# Recognition of a Helical Surface on a Lebercilin Domain-Containing Protein

A long helical surface poses an awkward chemical problem: a partner has to cover its exposed hydrocarbon while accommodating the polar and charged groups that lie among and beside it. The site studied here, on a Lebercilin domain-containing protein from Mirini, mixed leucines, methionines and valines with amides, hydroxyls and charged side chains. The binder was an 83-residue miniprotein that faced it with two helices and their adjoining loops.

Target sequence: MRKKKELCSSFSEALAEQSVRKSELKNKVDALNFRADQVQSQYAQAEIVNKKLCGAMKRLTKKEKDACRSVARMSQELEQIREKIHDTYREQNAYKKKIYNVQTYGC

Starting binder: MVSKEEVKRLVKKLKPVQKDVIDTVNRAPPDKRDEKIELLELLRLNIVILLQAAKGIGSDEDIKELKEALKEADKKLEEVKNQ

Modelled complex:
Amino acid sequence: MRKKKELCSSFSEALAEQSVRKSELKNKVDALNFRADQVQSQYAQAEIVNKKLCGAMKRLTKKEKDACRSVARMSQELEQIREKIHDTYREQNAYKKKIYNVQTYGC
Amino acid sequence: MVSKEEVKRLVKKLKPVQKDVIDTVNRAPPDKRDEKIELLELLRLNIVILLQAAKGIGSDEDIKELKEALKEADKKLEEVKNQ
């Protein structure tokens, strides 16, 4: 195996450092998974239902065109939350790549 | 990631939505009973989903407001079903 692990000071310290780093990265991935999985389905369903509200109000009366303004504001908030959940998954993938690098290259 | 602040903003935006739905139901003609029920069921479902999503995240005050909103929606739905 190549000795291109240039960040490590001694063999014993290198092994300990890699083990700690791998554990820290796995903890971050587990925490991100928990947060994303906890709420993803629920907020996705809320966004779908909220979009249906405006259509259902319009079927009851043509005078309720302005009533959809409040629904639109709520939909914007739900979209922002969906984007943050997406960012969490992207961050998780970045940590998964770091774990792979630690396992493969020692750094 | 969803924070207490994001739950608070959702609760604040839900209140005008619920008011607009109930106002729409109250103004709709008497022959639109099925459509009123459908709209109120969507409102109720929206509140239930938000309450489930907010548990463990939202403040006690925001959770209480969601529960009160659900009670109001259920009461209105029952009123329309009895027309």
């Amino acid at each position: 195996m190549r000795k291109k692990k240039e960040l490590c000071s001694s063999f014993s310290e290198a092994l300990a450092e890699q083990s700690v780093r791998k554990s820290e990265l796995k903890n971050k991935v587990d925490a991100l998974n928990f947060r994303a999985d906890q709420v993803q389905s629920q907020y996705a369903q809320a966004e779908i239902v909220n979009k249906k509200l405006c259509g259902a109000m319009k079927r009851l009366t043509k005078k309720e065109k302005d009533a959809c303004r409040s629904v639109a504001r709520m939909s914007q908030e739900l979209e922002q939350i969906r984007e943050k959940i997406h960012d969490t998954y992207r961050e998780q993938n970045a940590y998964k790549k770091k774990i792979y690098n630690v396992q493969t290259y020692g750094c | 990631m969803v924070s207490k602040e994001e739950v608070k903003r959702l609760v604040k935006k839900l209140k005008p939505v619920q008011k607009d739905v109930i106002d729409t139901v109250n103004r709709a003609p008497p022959d639109k009973r099925d459509e009123k029920i459908e709209l109120l069921e969507l409102l109720r479902l929206n509140i239930v989903i938000l309450l489930q999503a907010a548990k463990g995240i939202g403040s006690d005050e925001d959770i209480k407001e969601l529960k009160e909103a659900l009670k109001e929606a259920d009461k209105k739905l029952e009123e329309v079903k009895n027309q």

All structures and binding outcomes described here were computed by a predictive model, not measured. Each mutant was made from, and compared with, the best binder up to that point, called the baseline.

## Helix 2 and the amino-terminal region

Phenylalanine in place of Leu42, in binder helix 2, brought a large predicted loss. The leucine had rested against target Lys52 and Leu53, whereas the mutant could not be placed reliably on the target. A rigid ring was probably a poor match for a space occupied by a smaller, branched chain.

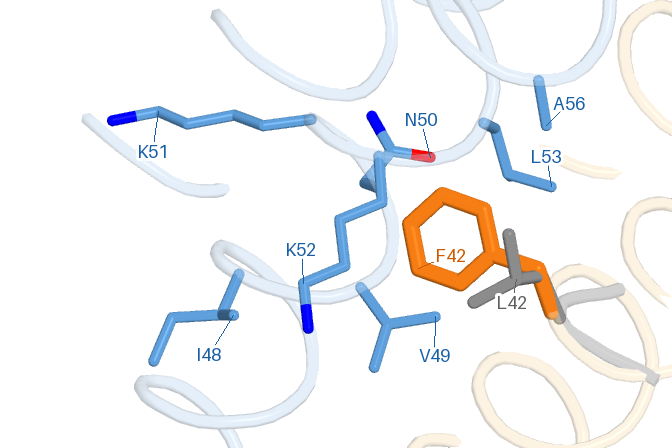
Phenylalanine (orange) in place of Leu42 (gray), overlaid on the baseline pose, with target residues including Val49, Lys52 and Leu53 in blue. Here and below, any dashes link polar atoms that lie close in one sampled model; the description keeps to bonds found in a majority of the models.

With glutamine in place of Leu10 and valine in place of Leu42, predicted affinity fell steeply. Leu10, in helix 1, had nestled among target Tyr43, Glu77, Leu78 and Ile81, and no dependable complex emerged for the mutant. One substitution put an amide in a largely nonpolar patch and the other shortened a packing side chain; either could have been responsible.

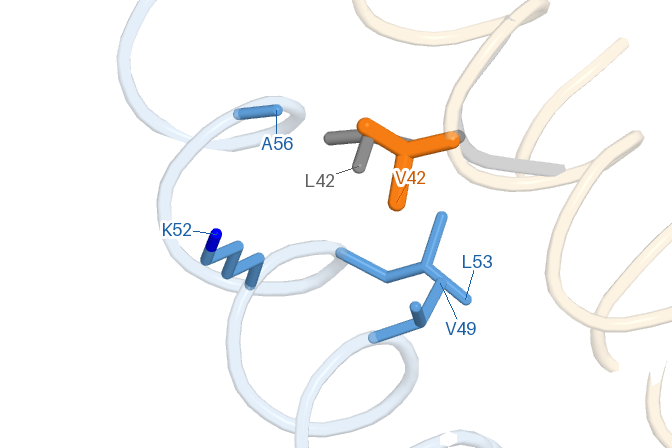
Valine in place of Leu42, overlaid on the baseline pose beside target Val49, Lys52, Leu53 and Ala56.

Asparagine in place of Met1 left predicted affinity about level. The terminal methionine had only grazed target Lys84 and Thr88, and asparagine just brushed target Arg35, so little seemed to be at stake. The starting design remained the baseline.

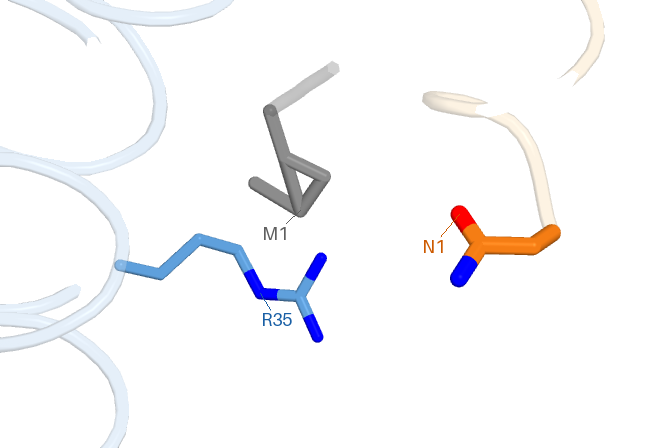
Asparagine in place of Met1 near target Arg35, with the baseline overlaid on the new pose.

## Around the loop between the helices

The mutant with phenylalanine in place of Leu39 underperformed badly in silico. Early in helix 2, the leucine had fitted against target Ala56, Met57 and Leu60; with the ring, the binding mode became uncertain. Since both side chains are hydrophobic, size or shape was the likely difficulty.

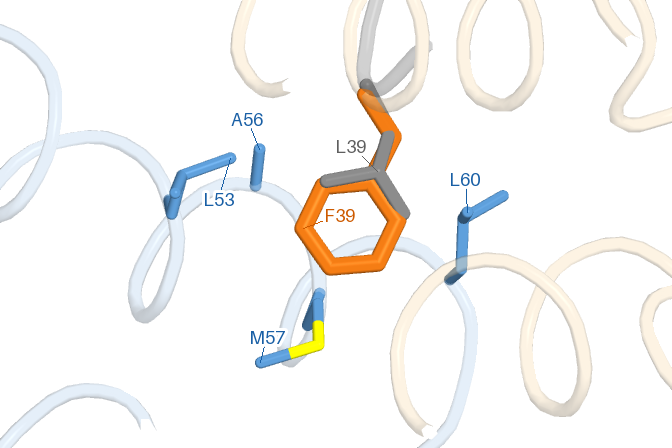
Phenylalanine in place of Leu39, overlaid on the baseline pose beside target Leu53, Ala56, Met57 and Leu60.

Predicted affinity was lower with leucine in place of Asp20. This helix 1 aspartate had formed a hydrogen bond with target Ser70, which a leucine side chain cannot do. That may explain the loss, although the mutant gave no trustworthy arrangement to inspect.

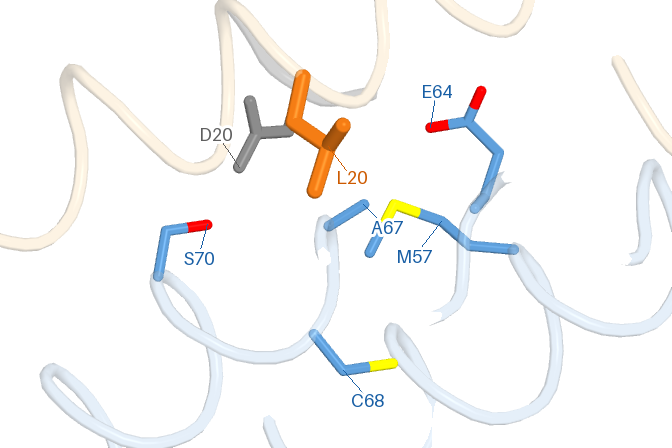
Leucine in place of Asp20, overlaid on the baseline pose near target Met57, Ala67 and Ser70.

Glutamate in place of Lys32, in the connecting loop, caused a large predicted loss. The lysine had lain against target Leu60, and the mutant found no well-defined position. Glutamate offers less hydrocarbon and reverses the charge, but that modest contact did not readily explain so large an effect.

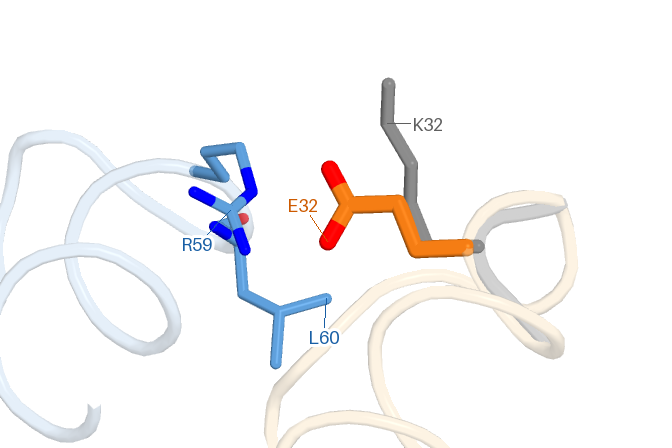
Glutamate in place of Lys32, overlaid on the baseline pose beside target Arg59 and Leu60.

Aspartate in place of Glu38, on helix 2, made no appreciable difference in silico. The glutamate had formed a salt bridge with target Arg59. In a shifted pose, the shorter acid paired with target Lys52 and touched Leu53, while the backbone of binder Asp31 hydrogen-bonded to target Arg59. Packing along helix 1 also rearranged. The exchanges apparently balanced, and the substitution was not kept.

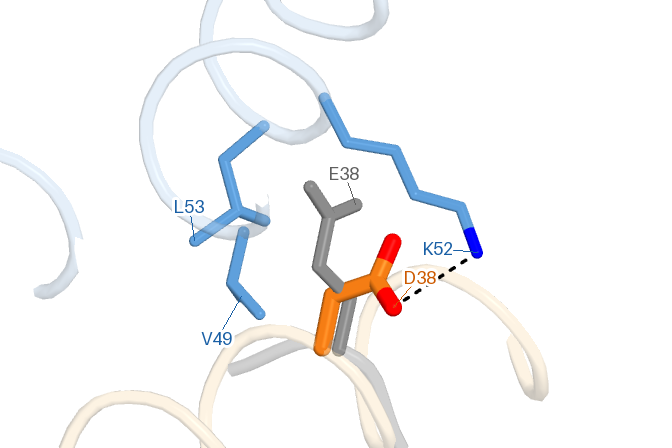
Aspartate in place of Glu38 near target Val49, Lys52 and Leu53, with the baseline overlaid on the new pose.

## Along the faces of the two helices

Tyrosine in place of Leu39, combined with phenylalanine in place of Leu42, lowered predicted affinity sharply. The leucines had covered the target from Lys52 to Leu60, and the aromatic pair yielded no credible complex. Phenylalanine at position 42 had already been very costly alone, so the tyrosine's share could not be judged.

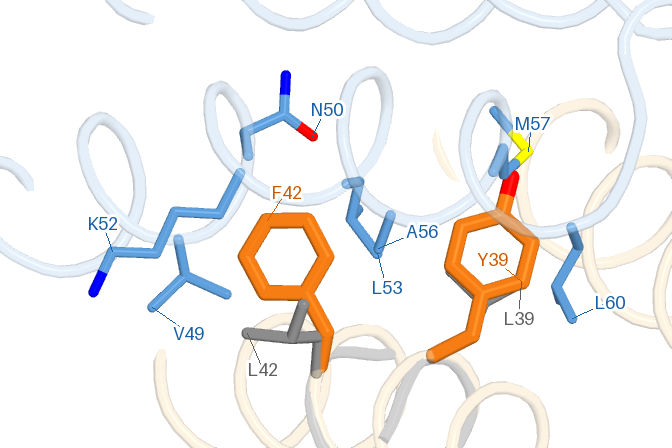
Tyrosine in place of Leu39 and phenylalanine in place of Leu42, overlaid on the baseline pose along target Lys52, Leu53, Ala56, Met57 and Leu60.

A large predicted loss followed from threonine in place of Leu42. No reliable geometry replaced the packing against target Lys52 and Leu53. Threonine is shorter and more polar than leucine, which suggested that avoiding bulk was not enough: the position also needed nonpolar reach.

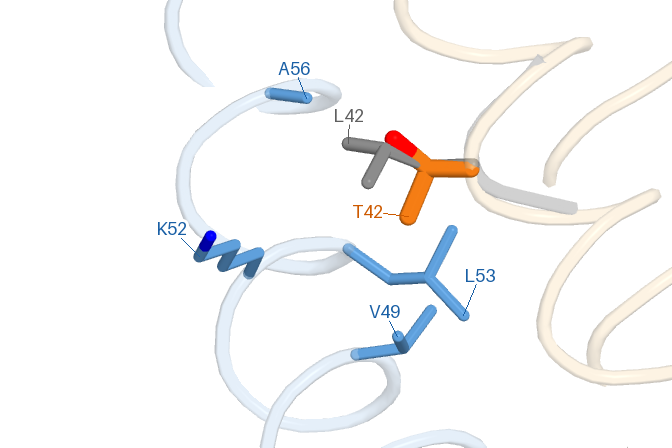
Threonine in place of Leu42, overlaid on the baseline pose beside target Val49, Lys52 and Leu53.

Asparagine in place of Gln52, late in helix 2, produced a predicted gain. The substitution kept the amide and removed a methylene group. Both side chains made only glancing contact with target Gln42, so the contacts did not explain the improvement. This mutant became the baseline.

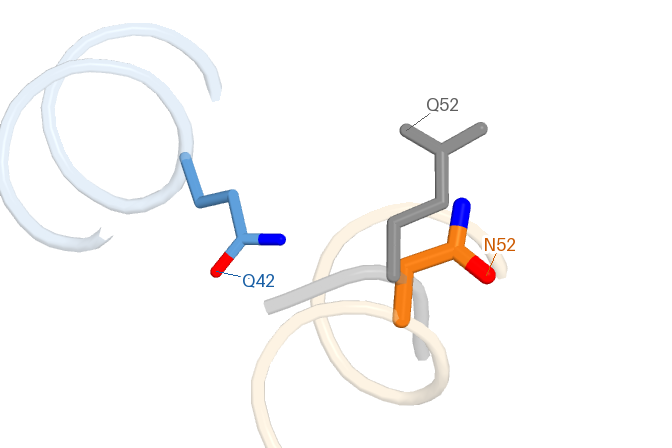
Asparagine in place of Gln52, beside target Gln42.

With tryptophan in place of Asn46, in the middle of helix 2, predicted affinity fell. The asparagine had touched target Val49 and Leu53 and hydrogen-bonded to Asn50. Tryptophan preserved these interactions, added a hydrogen bond to the backbone of target Ala46, and extended its packing as far as target Met74. However, binder Leu14, Val17 and Leu50 all lost contact with that methionine. The indole may have displaced better packing than it supplied.

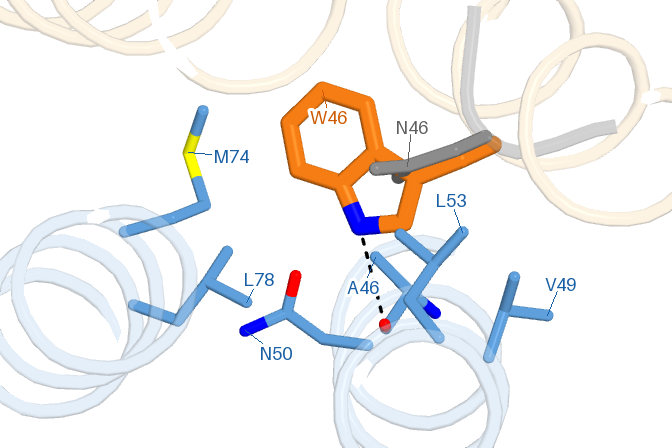
Tryptophan in place of Asn46, among target Ala46, Val49, Asn50, Leu53 and Met74.

A mutant carrying threonine in place of Asp20 and valine in place of Ala53 underperformed by a wide margin in silico. Asp20 had bonded to target Ser70, and Ala53, on helix 2, had sat against target Gln42 and Tyr43. The mutant's placement was unresolved. Removing the carboxylate or crowding the alanine's site could each have contributed.

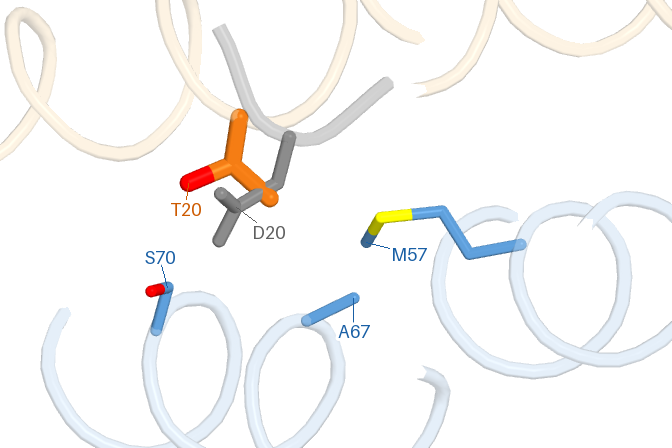
Threonine in place of Asp20, near target Met57, Ala67 and Ser70.

Predicted affinity held steady with isoleucine in place of Thr24, late in helix 1. Threonine had touched target Leu60, and isoleucine reached Met57 and Thr61 as well. Packing was lost elsewhere, including that of binder Ala28 with target Leu60 and binder Asn46 with target Leu53, perhaps cancelling the benefit. Thr24 was retained.

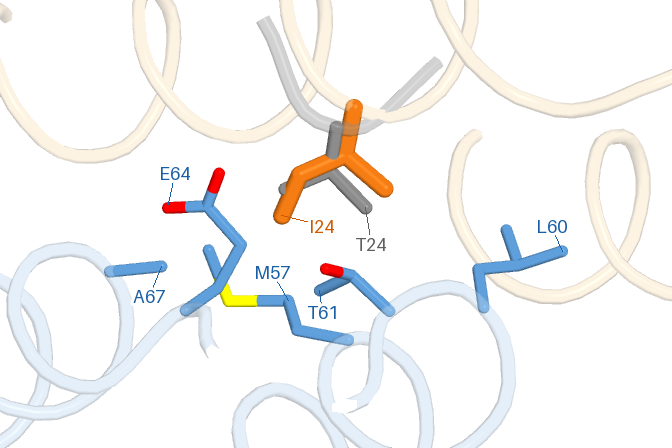
Isoleucine in place of Thr24, beside target Met57, Leu60 and Thr61.

With glutamine in place of Asn46, predicted affinity rose. Longer by a methylene, the amide kept the hydrogen bond to target Asn50 and the packing against Val49 and Leu53. It also bonded to the backbone of target Ala46 and lay against that residue and Met74, although binder Lys13 lost its salt bridge to target Glu77. Tryptophan had made the same hydrogen bonds, but glutamine left the other contacts with target Met74 intact, so its advantage probably lay in reach without bulk. Gln46 joined Asn52 in the baseline.

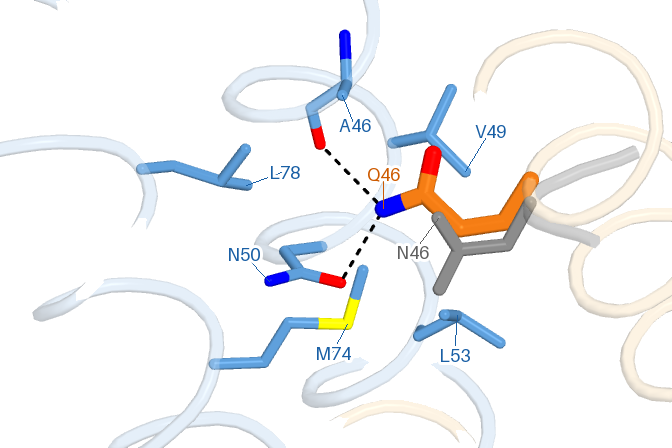
Glutamine in place of Asn46, among target Ala46, Val49, Asn50, Leu53 and Met74.

Asparagine in place of Leu39 sent predicted affinity far lower, and no convincing complex was obtained. Asparagine resembles leucine in outline, but the patch formed by target Ala56, Met57 and Leu60 presumably offered an amide little in return for shedding its water. Together with the phenylalanine result, this pointed to a need for both hydrophobicity and fit.

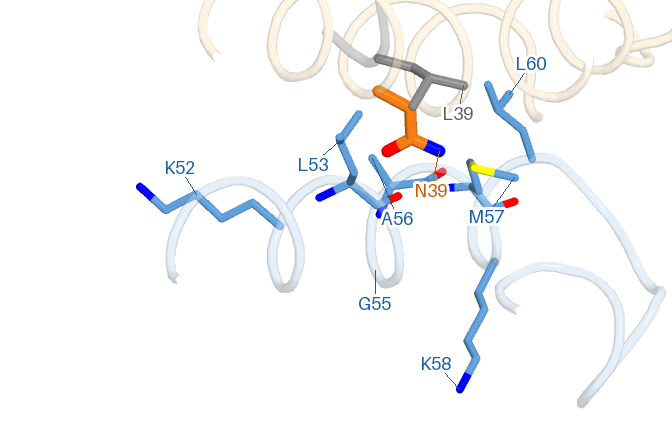
Asparagine in place of Leu39, overlaid on the baseline pose beside target Ala56, Met57 and Leu60.

For tryptophan in place of Leu42, the predicted loss was large. The leucine's fit against target Lys52 and Leu53 gave way to an uncertain binding mode. As with phenylalanine, the ring system was probably more than the site could accommodate.

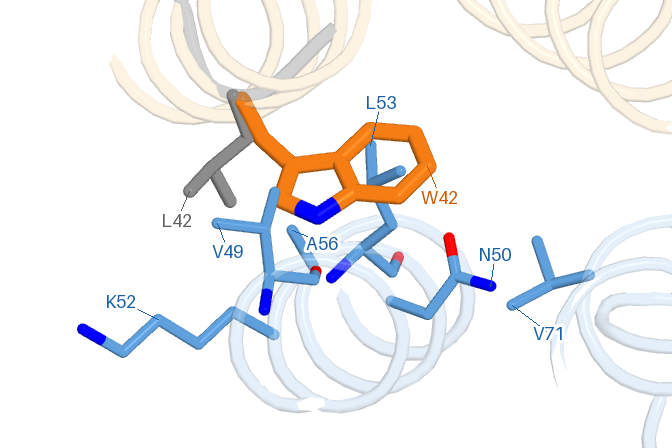
Tryptophan in place of Leu42, overlaid on the baseline pose near target Val49, Asn50, Lys52 and Leu53.

## The ends of the interface and the adjoining helix

The mutant with aspartate in place of Glu6 and glutamine in place of Glu35 outperformed the baseline in silico. On helix 1, Asp6 kept the contact with target Ile81 and the salt bridge to Lys84, and now also packed against that lysine. At the start of helix 2, Gln35 touched target Leu60 as the glutamate had. The binder's amino terminus adjusted too: Met1 gained a backbone hydrogen bond with target Thr88, and Val2 exchanged target Val39 for Ile85. A snugger ion pair or the removal of a charge beside a leucine might have helped, but neither substitution was tested alone. Both were carried forward.

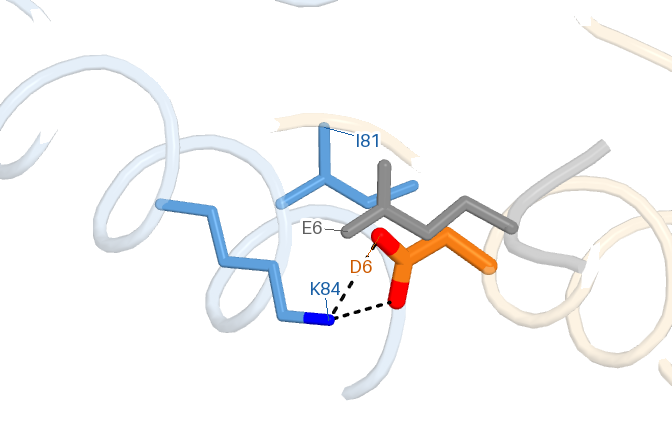
Aspartate in place of Glu6, beside target Ile81 and Lys84.

On this baseline, asparagine in place of Met1 was essentially neutral in silico and was not adopted. Either residue leaned on target Arg35 and made the backbone hydrogen bond with Thr88, consistent with a position where side-chain identity mattered little. A backbone hydrogen bond between binder Ala53 and target Gln42 disappeared without evident cost.

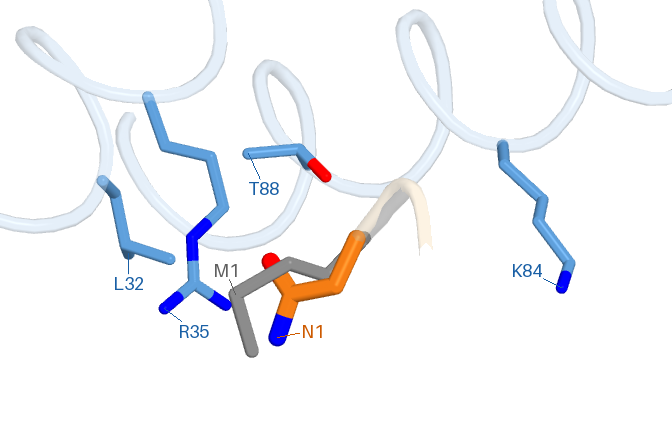
Asparagine in place of Met1, near target Leu32, Arg35, Lys84 and Thr88.

Valine in place of Lys36, together with valine in place of Leu42, gave much lower predicted affinity. Lys36, early in helix 2, had rested on target Leu60, but Val36 found no lasting partner. The pose shifted, and Val42 met target Val49, Asn50 and Val71 instead of Lys52 and Leu53. Binder Met1 lost its bond with target Thr88, and new contacts, such as a hydrogen bond from binder Arg9 to target Gln80, evidently did not compensate. The shorter side chains may have failed to hold the helix in register, though their effects could not be separated.

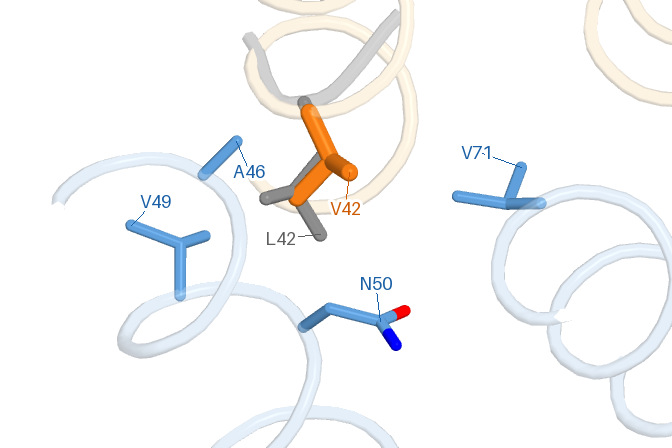
Valine in place of Leu42 near target Val49, Asn50 and Val71, with the baseline overlaid on the new pose.

## The interface as a whole

The best design carried aspartate in place of Glu6, glutamine in place of Glu35, glutamine in place of Asn46 and asparagine in place of Gln52. Each change was conservative, yet its predicted affinity was far higher than that of the starting binder.

Final binder: MVSKEDVKRLVKKLKPVQKDVIDTVNRAPPDKRDQKIELLELLRLQIVILLNAAKGIGSDEDIKELKEALKEADKKLEEVKNQ

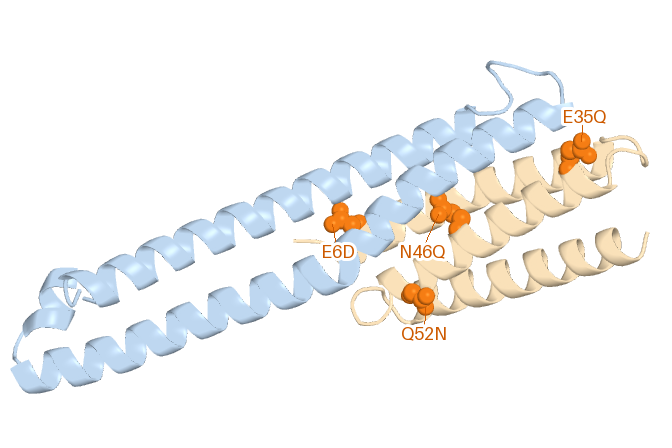
The final complex, with the target in pale blue, the binder in pale orange and the side chains that differ from the start as orange spheres.

The predictions favored leucine at binder positions 39 and 42, facing the target from Lys52 to Leu60. The nonpolar surface continued through binder Leu10, Leu14, Val17 and Leu50, which gathered around target Met74, although none was varied alone. At position 46, the preference was for a slender amide long enough to bond with both target Asn50 and the backbone of target Ala46.

At the margins, the favored design held aspartate at position 20 for target Ser70, lysine at 32 against target Leu60, and acids at 6 and 38 opposite the target's basic residues. Asn52 was preferred for no visible reason, and Asp6 and Gln35 were supported only as a pair. Positions 1, 24 and 38 tolerated the substitutions tried. The predictions argued against aromatic or small polar residues at 39 and 42, leucine at 20, glutamate at 32, and bulk at 46 that added contacts of its own at the expense of the packing around target Met74.